A histidine on a β-strand, surrounded by phenylalanines, valines and a leucine, marks a mostly nonpolar patch on subunit IIA of the PTS glucose transporter from Sporomusaceae bacterium SG130. That patch is the site for the nanobody (VHH) varied here.

Target sequence: MFGLFSKKSQLLAPLDGSVIAIDQVPDAVFAQKTVGDGAAIADVTGDLVCAPADGSLEMVFHTNHAFVVKTTDELEVLVHIGINTVELKGQGFERLVEPGTAVKAGQPIIRIDRSVILGAGLSLVTPVVITNGALLSSLEAAVGKTVKAGQDMLLSYKQK

Starting nanobody: QVQLVESGGGLVRTGGSLRLSCAASGSYVIIDEAKWYRQAPGLQREWIATIELGGTVEYASSVEGRFTGSRENEETVYLYLNNLEPEDTAVYYCEVELFFTRPTYWGQGTQVTVSS

Structure prediction before any mutation:
């Protein structure tokens, strides 16, 4: 078997919860795939938001509610924690890793305080989207699965 | 809906410095790539720097060692102009590519004037 059983490439769930289709995100910009194709985590139960793949942490939003990982195979993956959470101005978010740093799949990037986010009346639904999806020939989401951050597959893909 | 604003230009003496700013506003704005250009009177627009998402900056040879590009955050980039000379007098523009949209967006430009 000379490598004929290569796995599809995967992005891991960055947060504990359940997987929903991207078109079910309660924000039209994500739901209409304006930012990119992907999936989201709903019913969030964890407090650590992890890198979905090995790569480089290209950006952390200045309010720490979102970050971008560039994967080792050149995908740009946006993890956007909650909806409208920029409005918290960083309250409830703790940056654990600075941008420009190499990261491993499952490495904690942001710690969240769910009670602060929910107390502000904001959704914890967390879109995970590939912003340069023209590189892909296929993308499949684990819709309907319960997932653990850094352990379970969220998206599987093949590149062109 | 997306607005892009350059600022920080002005009048400065030879040898002086300025910091130019390029700020994007709008819903879910993420600058993927920003390019700085300048246009002196009577000349064609000249590329001078590219600031990538990860913070890597490429420079035109005409500004090497004197200008420094940087990214402040997902919405804002800077261009530091050091050791300015009269031939640096131009309108400076930024052009940005956003994560979720193509085509690119341009600002209105900011005037830099370097006096002897």
């Amino acid at each position: 078997m000379f490598g004929l059983f290569s796995k599809k490439s995967q992005l891991l769930a960055p947060l504990d919860g359940s997987v929903i289709a991207i078109d079910q995100v309660p924000d039209a910009v994500f739901a209409q795939k304006t930012v990119g194709d992907g999936a989201a985590i709903a019913d969030v139960t964890g407090d650590l938001v992890c890198a979905p793949a090995d790569g480089s942490l290209e950006m952390v939003f200045h309010t720490n509610h979102a970050f971008v990982v560039k994967t080792t195979d050149e995908l740009e993956v946006l993890v956007h924690i909650g909806i409208n959470t920029v409005e918290l101005k960083g309250q409830g978010f703790e940056r654990l890793v600075e941008p420009g740093t190499a990261v491993k799949a499952g490495q904690p990037i942001i710690r969240i305080d769910r009670s602060v986010i929910l107390g502000a009346g904001l959704s914890l639904v967390t879109p995970v989207v590939i912003t340069n999806g023209a590189l892909l020939s296929s993308l499949e989401a684990a819709v309907g699965k319960t997932v653990k951050a850094g352990q379970d597959m969220l998206l599987s893909y093949k590149q062109k | 809906q997306v607005q892009l604003v350059e600022s920080g230009g002005g009048l400065v003496r030879t040898g002086g410095s300025l910091r130019l700013s390029c700020a994007a506003s709008g819903s879910y704005v993420i600058i993927d790539e920003a390019k700085w250009y300048r246009q002196a009177p009577g000349l064609q627009r000249e590329w001078i720097a590219t600031i990538e998402l990860g913070g890597t900056v490429e420079y035109a040879s005409s500004v090497e060692g004197r200008f420094t590009g940087s990214r402040e955050n997902e919405e804002t980039v800077y261009l530091y102009l050091n050791n300015l000379e009269p031939e640096d007098t131009a309108v400076y523009y930024c052009e940005v590519e956003l994560f979720f949209t193509r085509p690119t967006y341009w600002g209105q430009g900011t005037q830099v004037t370097v006096s002897s």

Every structure and every effect on binding below is computed from a model of the complex, and none is measured. Residues are numbered sequentially along each chain, without an antibody numbering scheme.

At the start, the binder's CDR1 lays Y28 against the target's D27, V29, F30 and H80, and I30 against its M59 and F61. Binder L53 in CDR2 and framework residues R71, N73 and E74 cover target M59, F61 and H62. In CDR3, F99 meets target V68, E76 and T131, while F100 meets target V35. Each trial alters the baseline, meaning the best design so far.

## Trial 1: I30L

I30L, in CDR1, ranks better than the starting design and becomes the baseline. Leucine keeps isoleucine's contacts with target M59 and F61, but branches farther from the backbone. Binder F100 now reaches target F61 too, while binder Y28 stops packing against target D27 and H80. The benefit may come from a better nonpolar fit around that F61 ring.

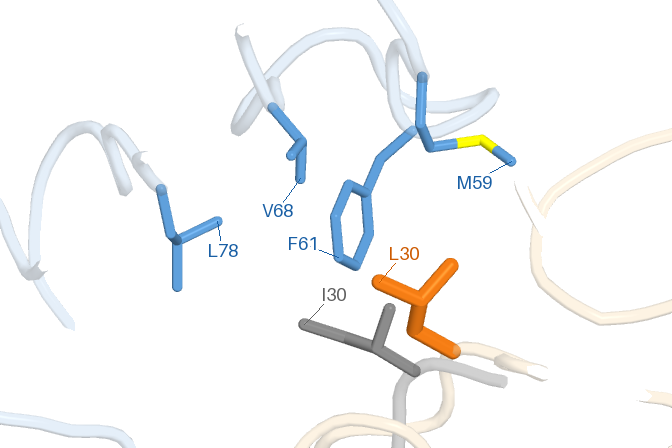
I30L beside target M59, F61, V68 and L78, with the old side chain gray, the new one orange and target residues blue. In every panel, a dashed line is a polar contact in that particular model; the text follows the consensus of the predictions, so the two can differ.

## Trial 2: F100Y

The calculation disfavors F100Y, in CDR3, so phenylalanine stays. Tyrosine still touches target V35 and L78 but loses F61. New contacts from binder Y28 to target H80 and binder L53 to target E58 do not compensate. The added hydroxyl probably suits these hydrophobic surroundings poorly.

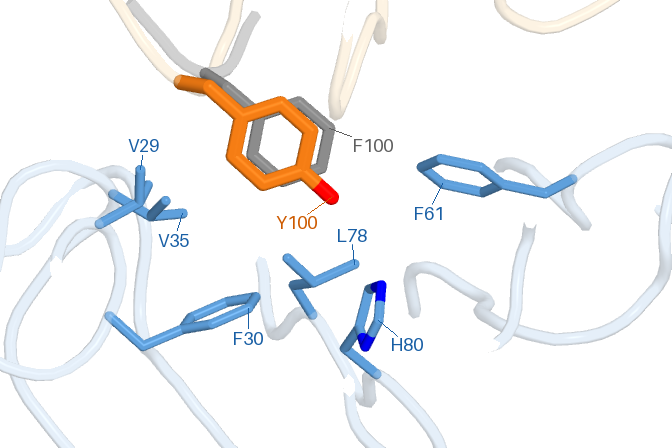
F100Y among target F30, V35, F61, L78 and H80.

## Trial 3: Y28H

Y28H, in CDR1, underperforms in silico and is dropped. The tyrosine hydrogen-bonds to target D27 and rests on target V29 and F30. The shorter histidine may be unable to do the same, but the variant cannot be placed reliably, so its contacts are unknown.

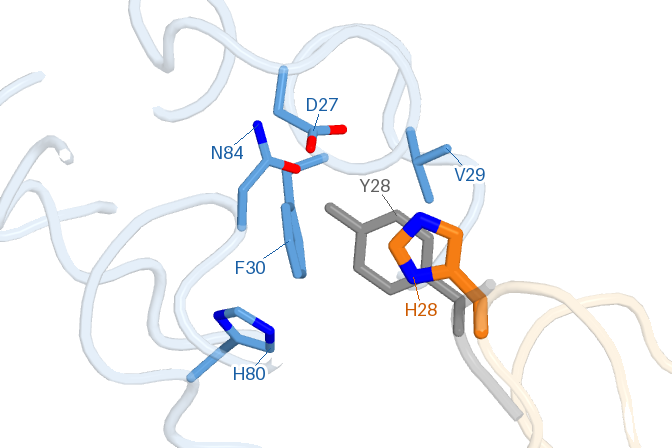
Y28H near target D27, V29, F30 and H80.

## Trial 4: Y28E/D32H

Together, the CDR1 substitutions Y28E/D32H rank far better, and both enter the baseline. Binder E28 gives up the tyrosine's partners, hydrogen-bonding instead to target H65 and H80 and lying against target F61 and V86. A carboxylate is a natural acceptor for histidine side chains.

Binder D32 has no stable contact, whereas H32 hydrogen-bonds to target E76, replacing an acid with a donor near a negative charge. Elsewhere, binder F99 gains target L78, and binder N73 loses its packing on target H62. Both substitutions make chemical sense, and their shares of the gain cannot be separated.

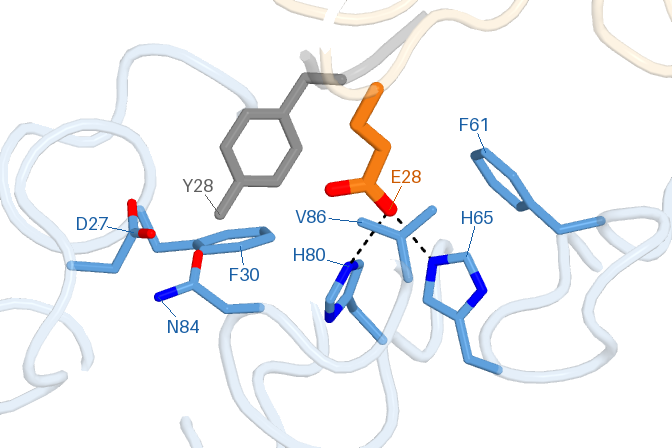
Y28E with target D27, F30, F61, H65, H80 and V86.

## Trial 5: L53H

L53H, in CDR2, is predicted to destabilize the complex severely, and the baseline stands. Leucine sits against target E58 and M59, while the histidine variant has no dependable placement. A flat, polar ring may be a poor replacement for an aliphatic group beside methionine.

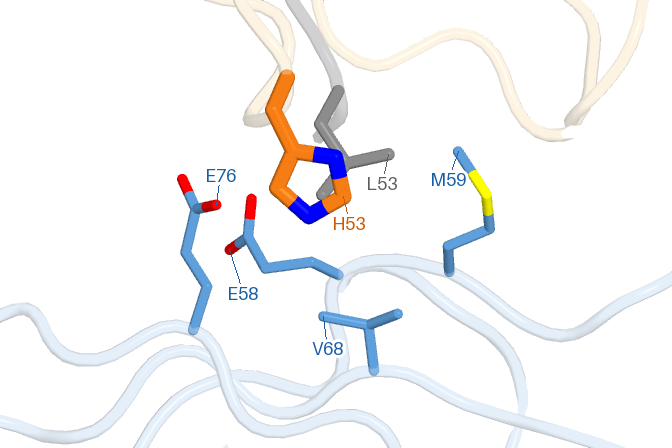
L53H beside target E58, M59, V68 and E76.

## Trial 6: H32K/G54S

H32K/G54S, spanning CDR1 and CDR2, is expected to hurt and is not kept. Lysine only grazes target E76, losing the histidine's hydrogen bond, and binder F99 leaves target L78. Serine, like glycine, just brushes target E58. The lost bond is the likelier cause, suggesting that an opposite charge is not enough without suitable geometry.

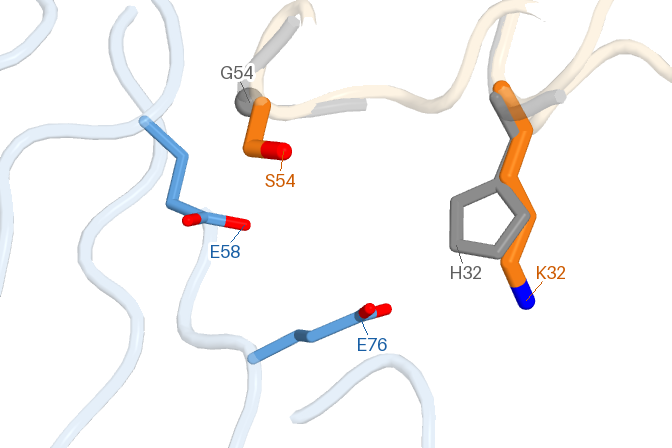
H32K/G54S with target E58 and E76.

## Trial 7: V29I

V29I, in the binder's CDR1, leaves the ranking about level and is not adopted. Either side chain only skims target F61, so the extra carbon has little to act on. Binder F99 loses target V68 and L78 at no evident cost.

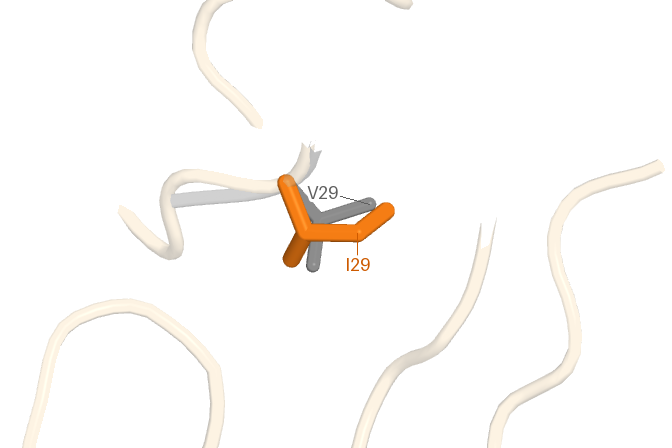
V29I, with no target residue near enough to draw.

## Trial 8: F99L

F99L, in CDR3, outperforms the baseline in silico and replaces it. Phenylalanine contacts target V68, L78 and T131, whereas leucine keeps T131 and trades the others for V35. Binder H32 now packs against target E76 and binder F100 reaches target F30, although binder L30 loses target M59. A less bulky side chain here may let its neighbors settle closer.

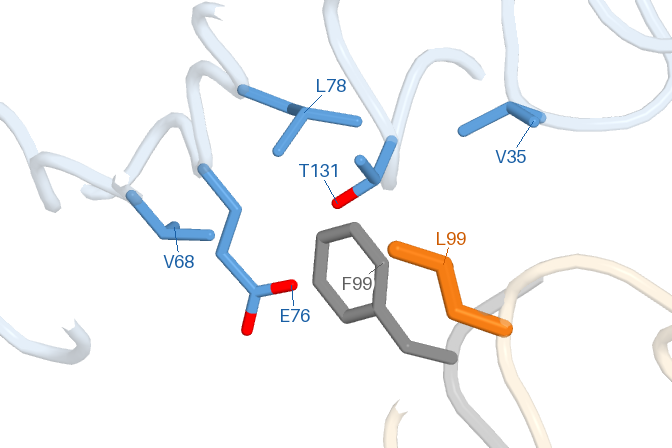
F99L among target V35, V68, E76, L78 and T131.

## Trial 9: E58T

The calculation is indifferent to E58T, in the binder's CDR2, so the baseline is unchanged. Neither glutamate nor threonine makes lasting contact with the target, which probably explains why removing the charge matters so little.

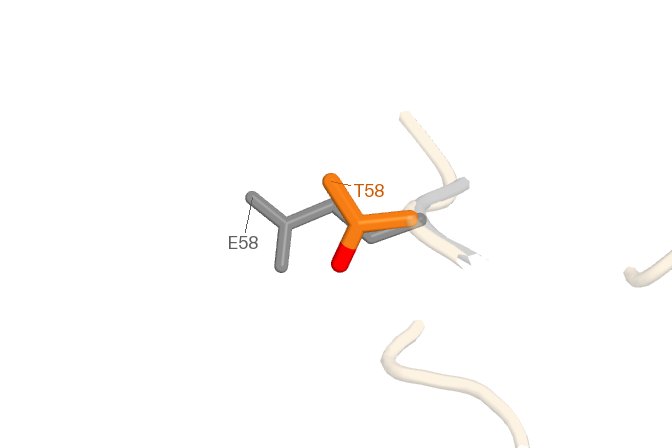
Binder substitution E58T, with no target residue close enough to show.

## Trial 10: L99I

L99I, in CDR3, ranks about the same, and leucine remains. Isoleucine meets the same target residues, V35 and T131, and binder L30 regains target M59. This spot appears to tolerate either branching pattern.

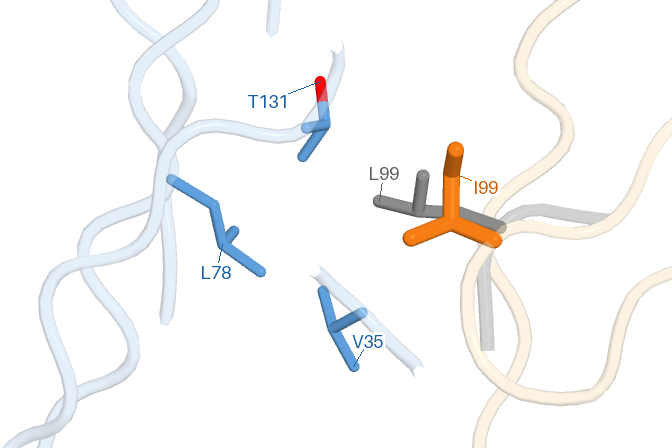
L99I beside target V35, L78 and T131.

## Trial 11: G54S/E58T

G54S/E58T, both in CDR2, makes no appreciable predicted difference and is set aside. Binder position 54 still just brushes target E58, and binder T58 finds no steady partner. Since E58T alone is neutral, G54S seems harmless too, which points further to H32K as the liability in trial 6.

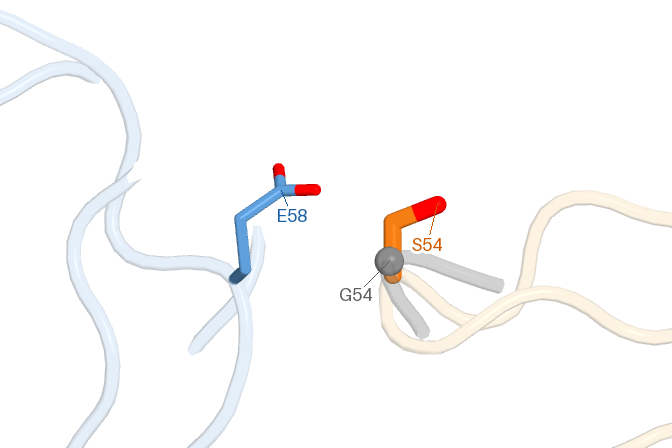
G54S next to target E58.

## Trial 12: V29I/G54S/P103Q

V29I/G54S/P103Q, one substitution in each CDR, is favored by the calculation, and all three are carried forward. Their own contacts do not explain this: binder I29 and S54 remain marginal, and Q103, like the proline, has no stable target contact. However, binder F100 gains target H80, and binder R102 gains target T34. Removing proline might free CDR3 to adjust, but P103Q is not tested alone, and the effect could need the combination.

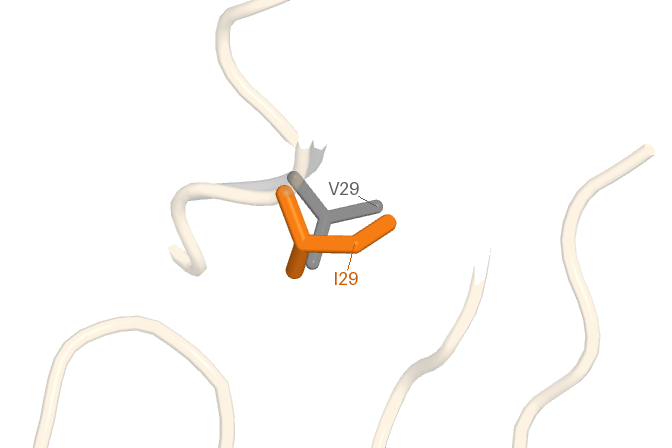
V29I, shown without target residues because none lies close enough.

## Trial 13: F100V

F100V, in CDR3, ranks far worse and is rejected. The phenylalanine spans target F30, V35, F61, L78 and H80, while valine touches only target V29. Binder E28 also loses target F61, and binder R102 loses target T34. Valine is presumably too small to fill this hollow, so hydrophobicity alone does not suffice.

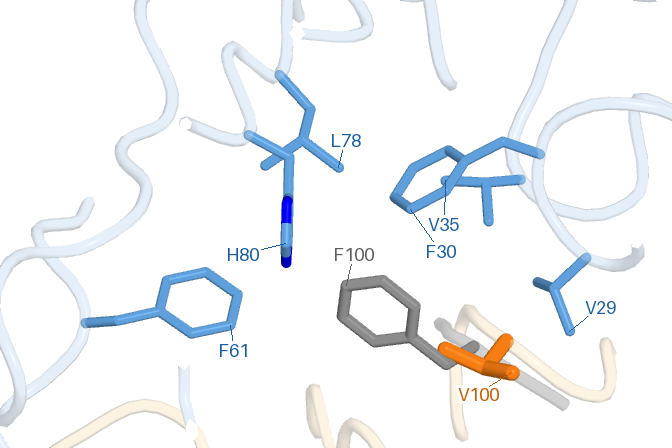
F100V among target V29, F30, V35, F61, L78 and H80.

## Trial 14: S27F/L53W

S27F/L53W, in CDR1 and CDR2, underperforms by a wide margin in silico, leaving the baseline in place. Where serine grazes target V86, phenylalanine lies against N84, V86 and E87. Tryptophan keeps leucine's contacts with target M59 and V68, and adds packing and a hydrogen bond to target E76. Binder L30 regains target M59, but binder H32 loses its packing on that E76.

The added contacts do not account for the result. The large rings may force a less favorable fit, though neither can be blamed individually.

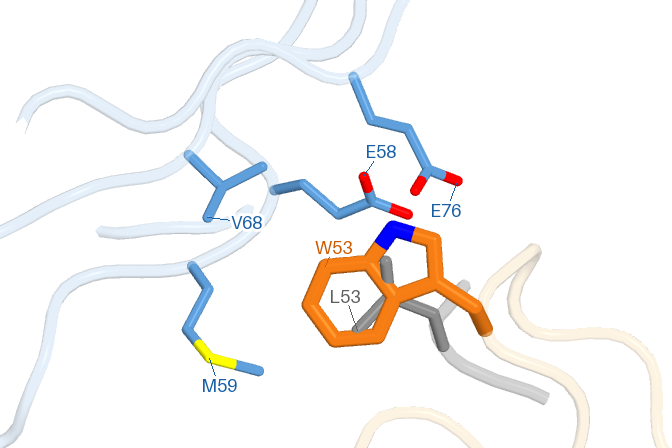
L53W with target E58, M59, V68 and E76, the old binder superposed on the new pose.

## Trial 15: L99M

With L99M, in CDR3, the ranking hardly moves, and leucine is retained. Methionine also contacts target V35 and T131. Binder L30 picks up target M59, and binder F100 exchanges target H80 for target V29. A medium-sized nonpolar chain seems sufficient here, branched or not.

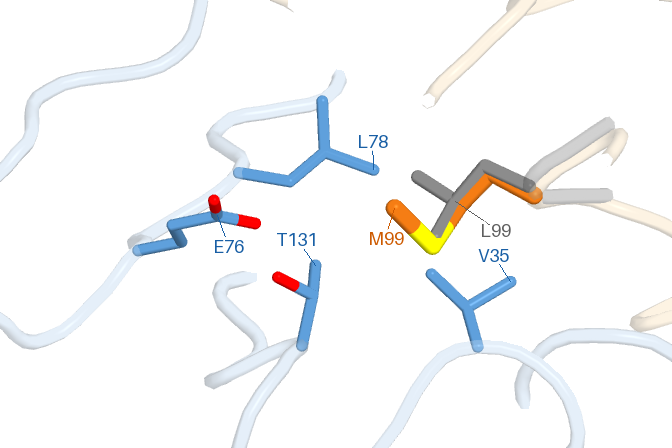
L99M near target V35, E76, L78 and T131.

## Trial 16: S54I/L99T/F100D

S54I/L99T/F100D, across CDR2 and CDR3, is strongly disfavored by the calculation and is discarded. No trustworthy pose emerges, so new contacts cannot be read. Binder S54 is peripheral in the baseline, but L99 and F100 cover nonpolar surface around target V35. Putting a small, charged aspartate in the phenylalanine's hollow is the likeliest problem, although the other substitutions may contribute.

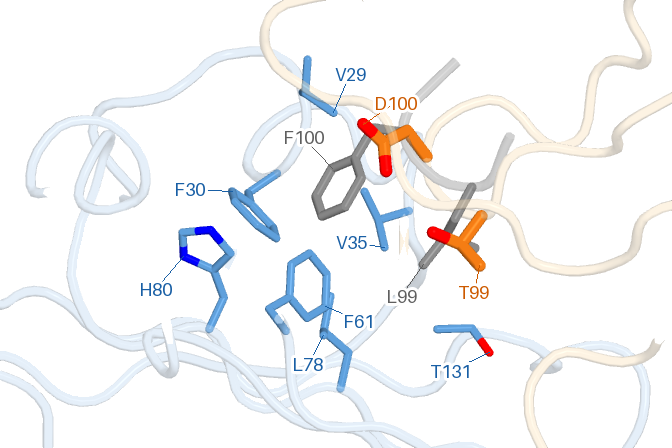
F100D and L99T with target F30, V35, F61, L78, H80 and T131, the variant superposed on the earlier design's pose.

## What the target wants

The best design comes from trial 12 and carries Y28E/V29I/I30L/D32H/G54S/F99L/P103Q. It ranks far better than the start, and its interface is predicted with confidence.

Final nanobody: QVQLVESGGGLVRTGGSLRLSCAASGSEILIHEAKWYRQAPGLQREWIATIELSGTVEYASSVEGRFTGSRENEETVYLYLNNLEPEDTAVYYCEVELLFTRQTYWGQGTQVTVSS

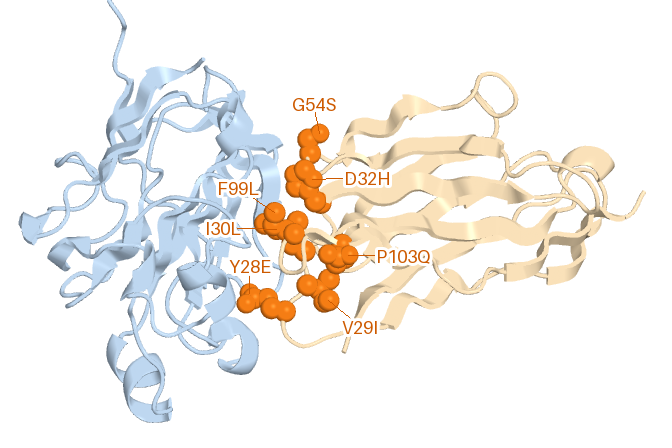
The whole final complex, with the target pale blue, the binder pale orange and side chains that differ from the start as orange spheres.

The predictions favor a nonpolar core with well-placed polar partners around it. Binder position 100 wants phenylalanine, set among target F30, V35, F61, L78 and H80. Position 99 takes leucine, isoleucine or methionine against target V35 and T131. Leucine suits binder position 30, on target F61, and position 53, on target M59 and V68.

The favored polar pair is binder E28, bonding to target H65 and H80, with binder H32, bonding to target E76. Binder R102 adds hydrogen bonds to the target backbone at T34, V35 and T131. Framework residues R71, N73 and E74 hold the edge at target M59 and H62, with E74 hydrogen-bonding to the latter, though none of these four is varied.

The calculations argue against a smaller or more polar side chain at binder position 100, histidine at 28 or 53, probably lysine at 32, and large aromatics at 27 and 53 together. Added contacts help only sometimes, so judge each substitution by its predicted effect on the whole interface.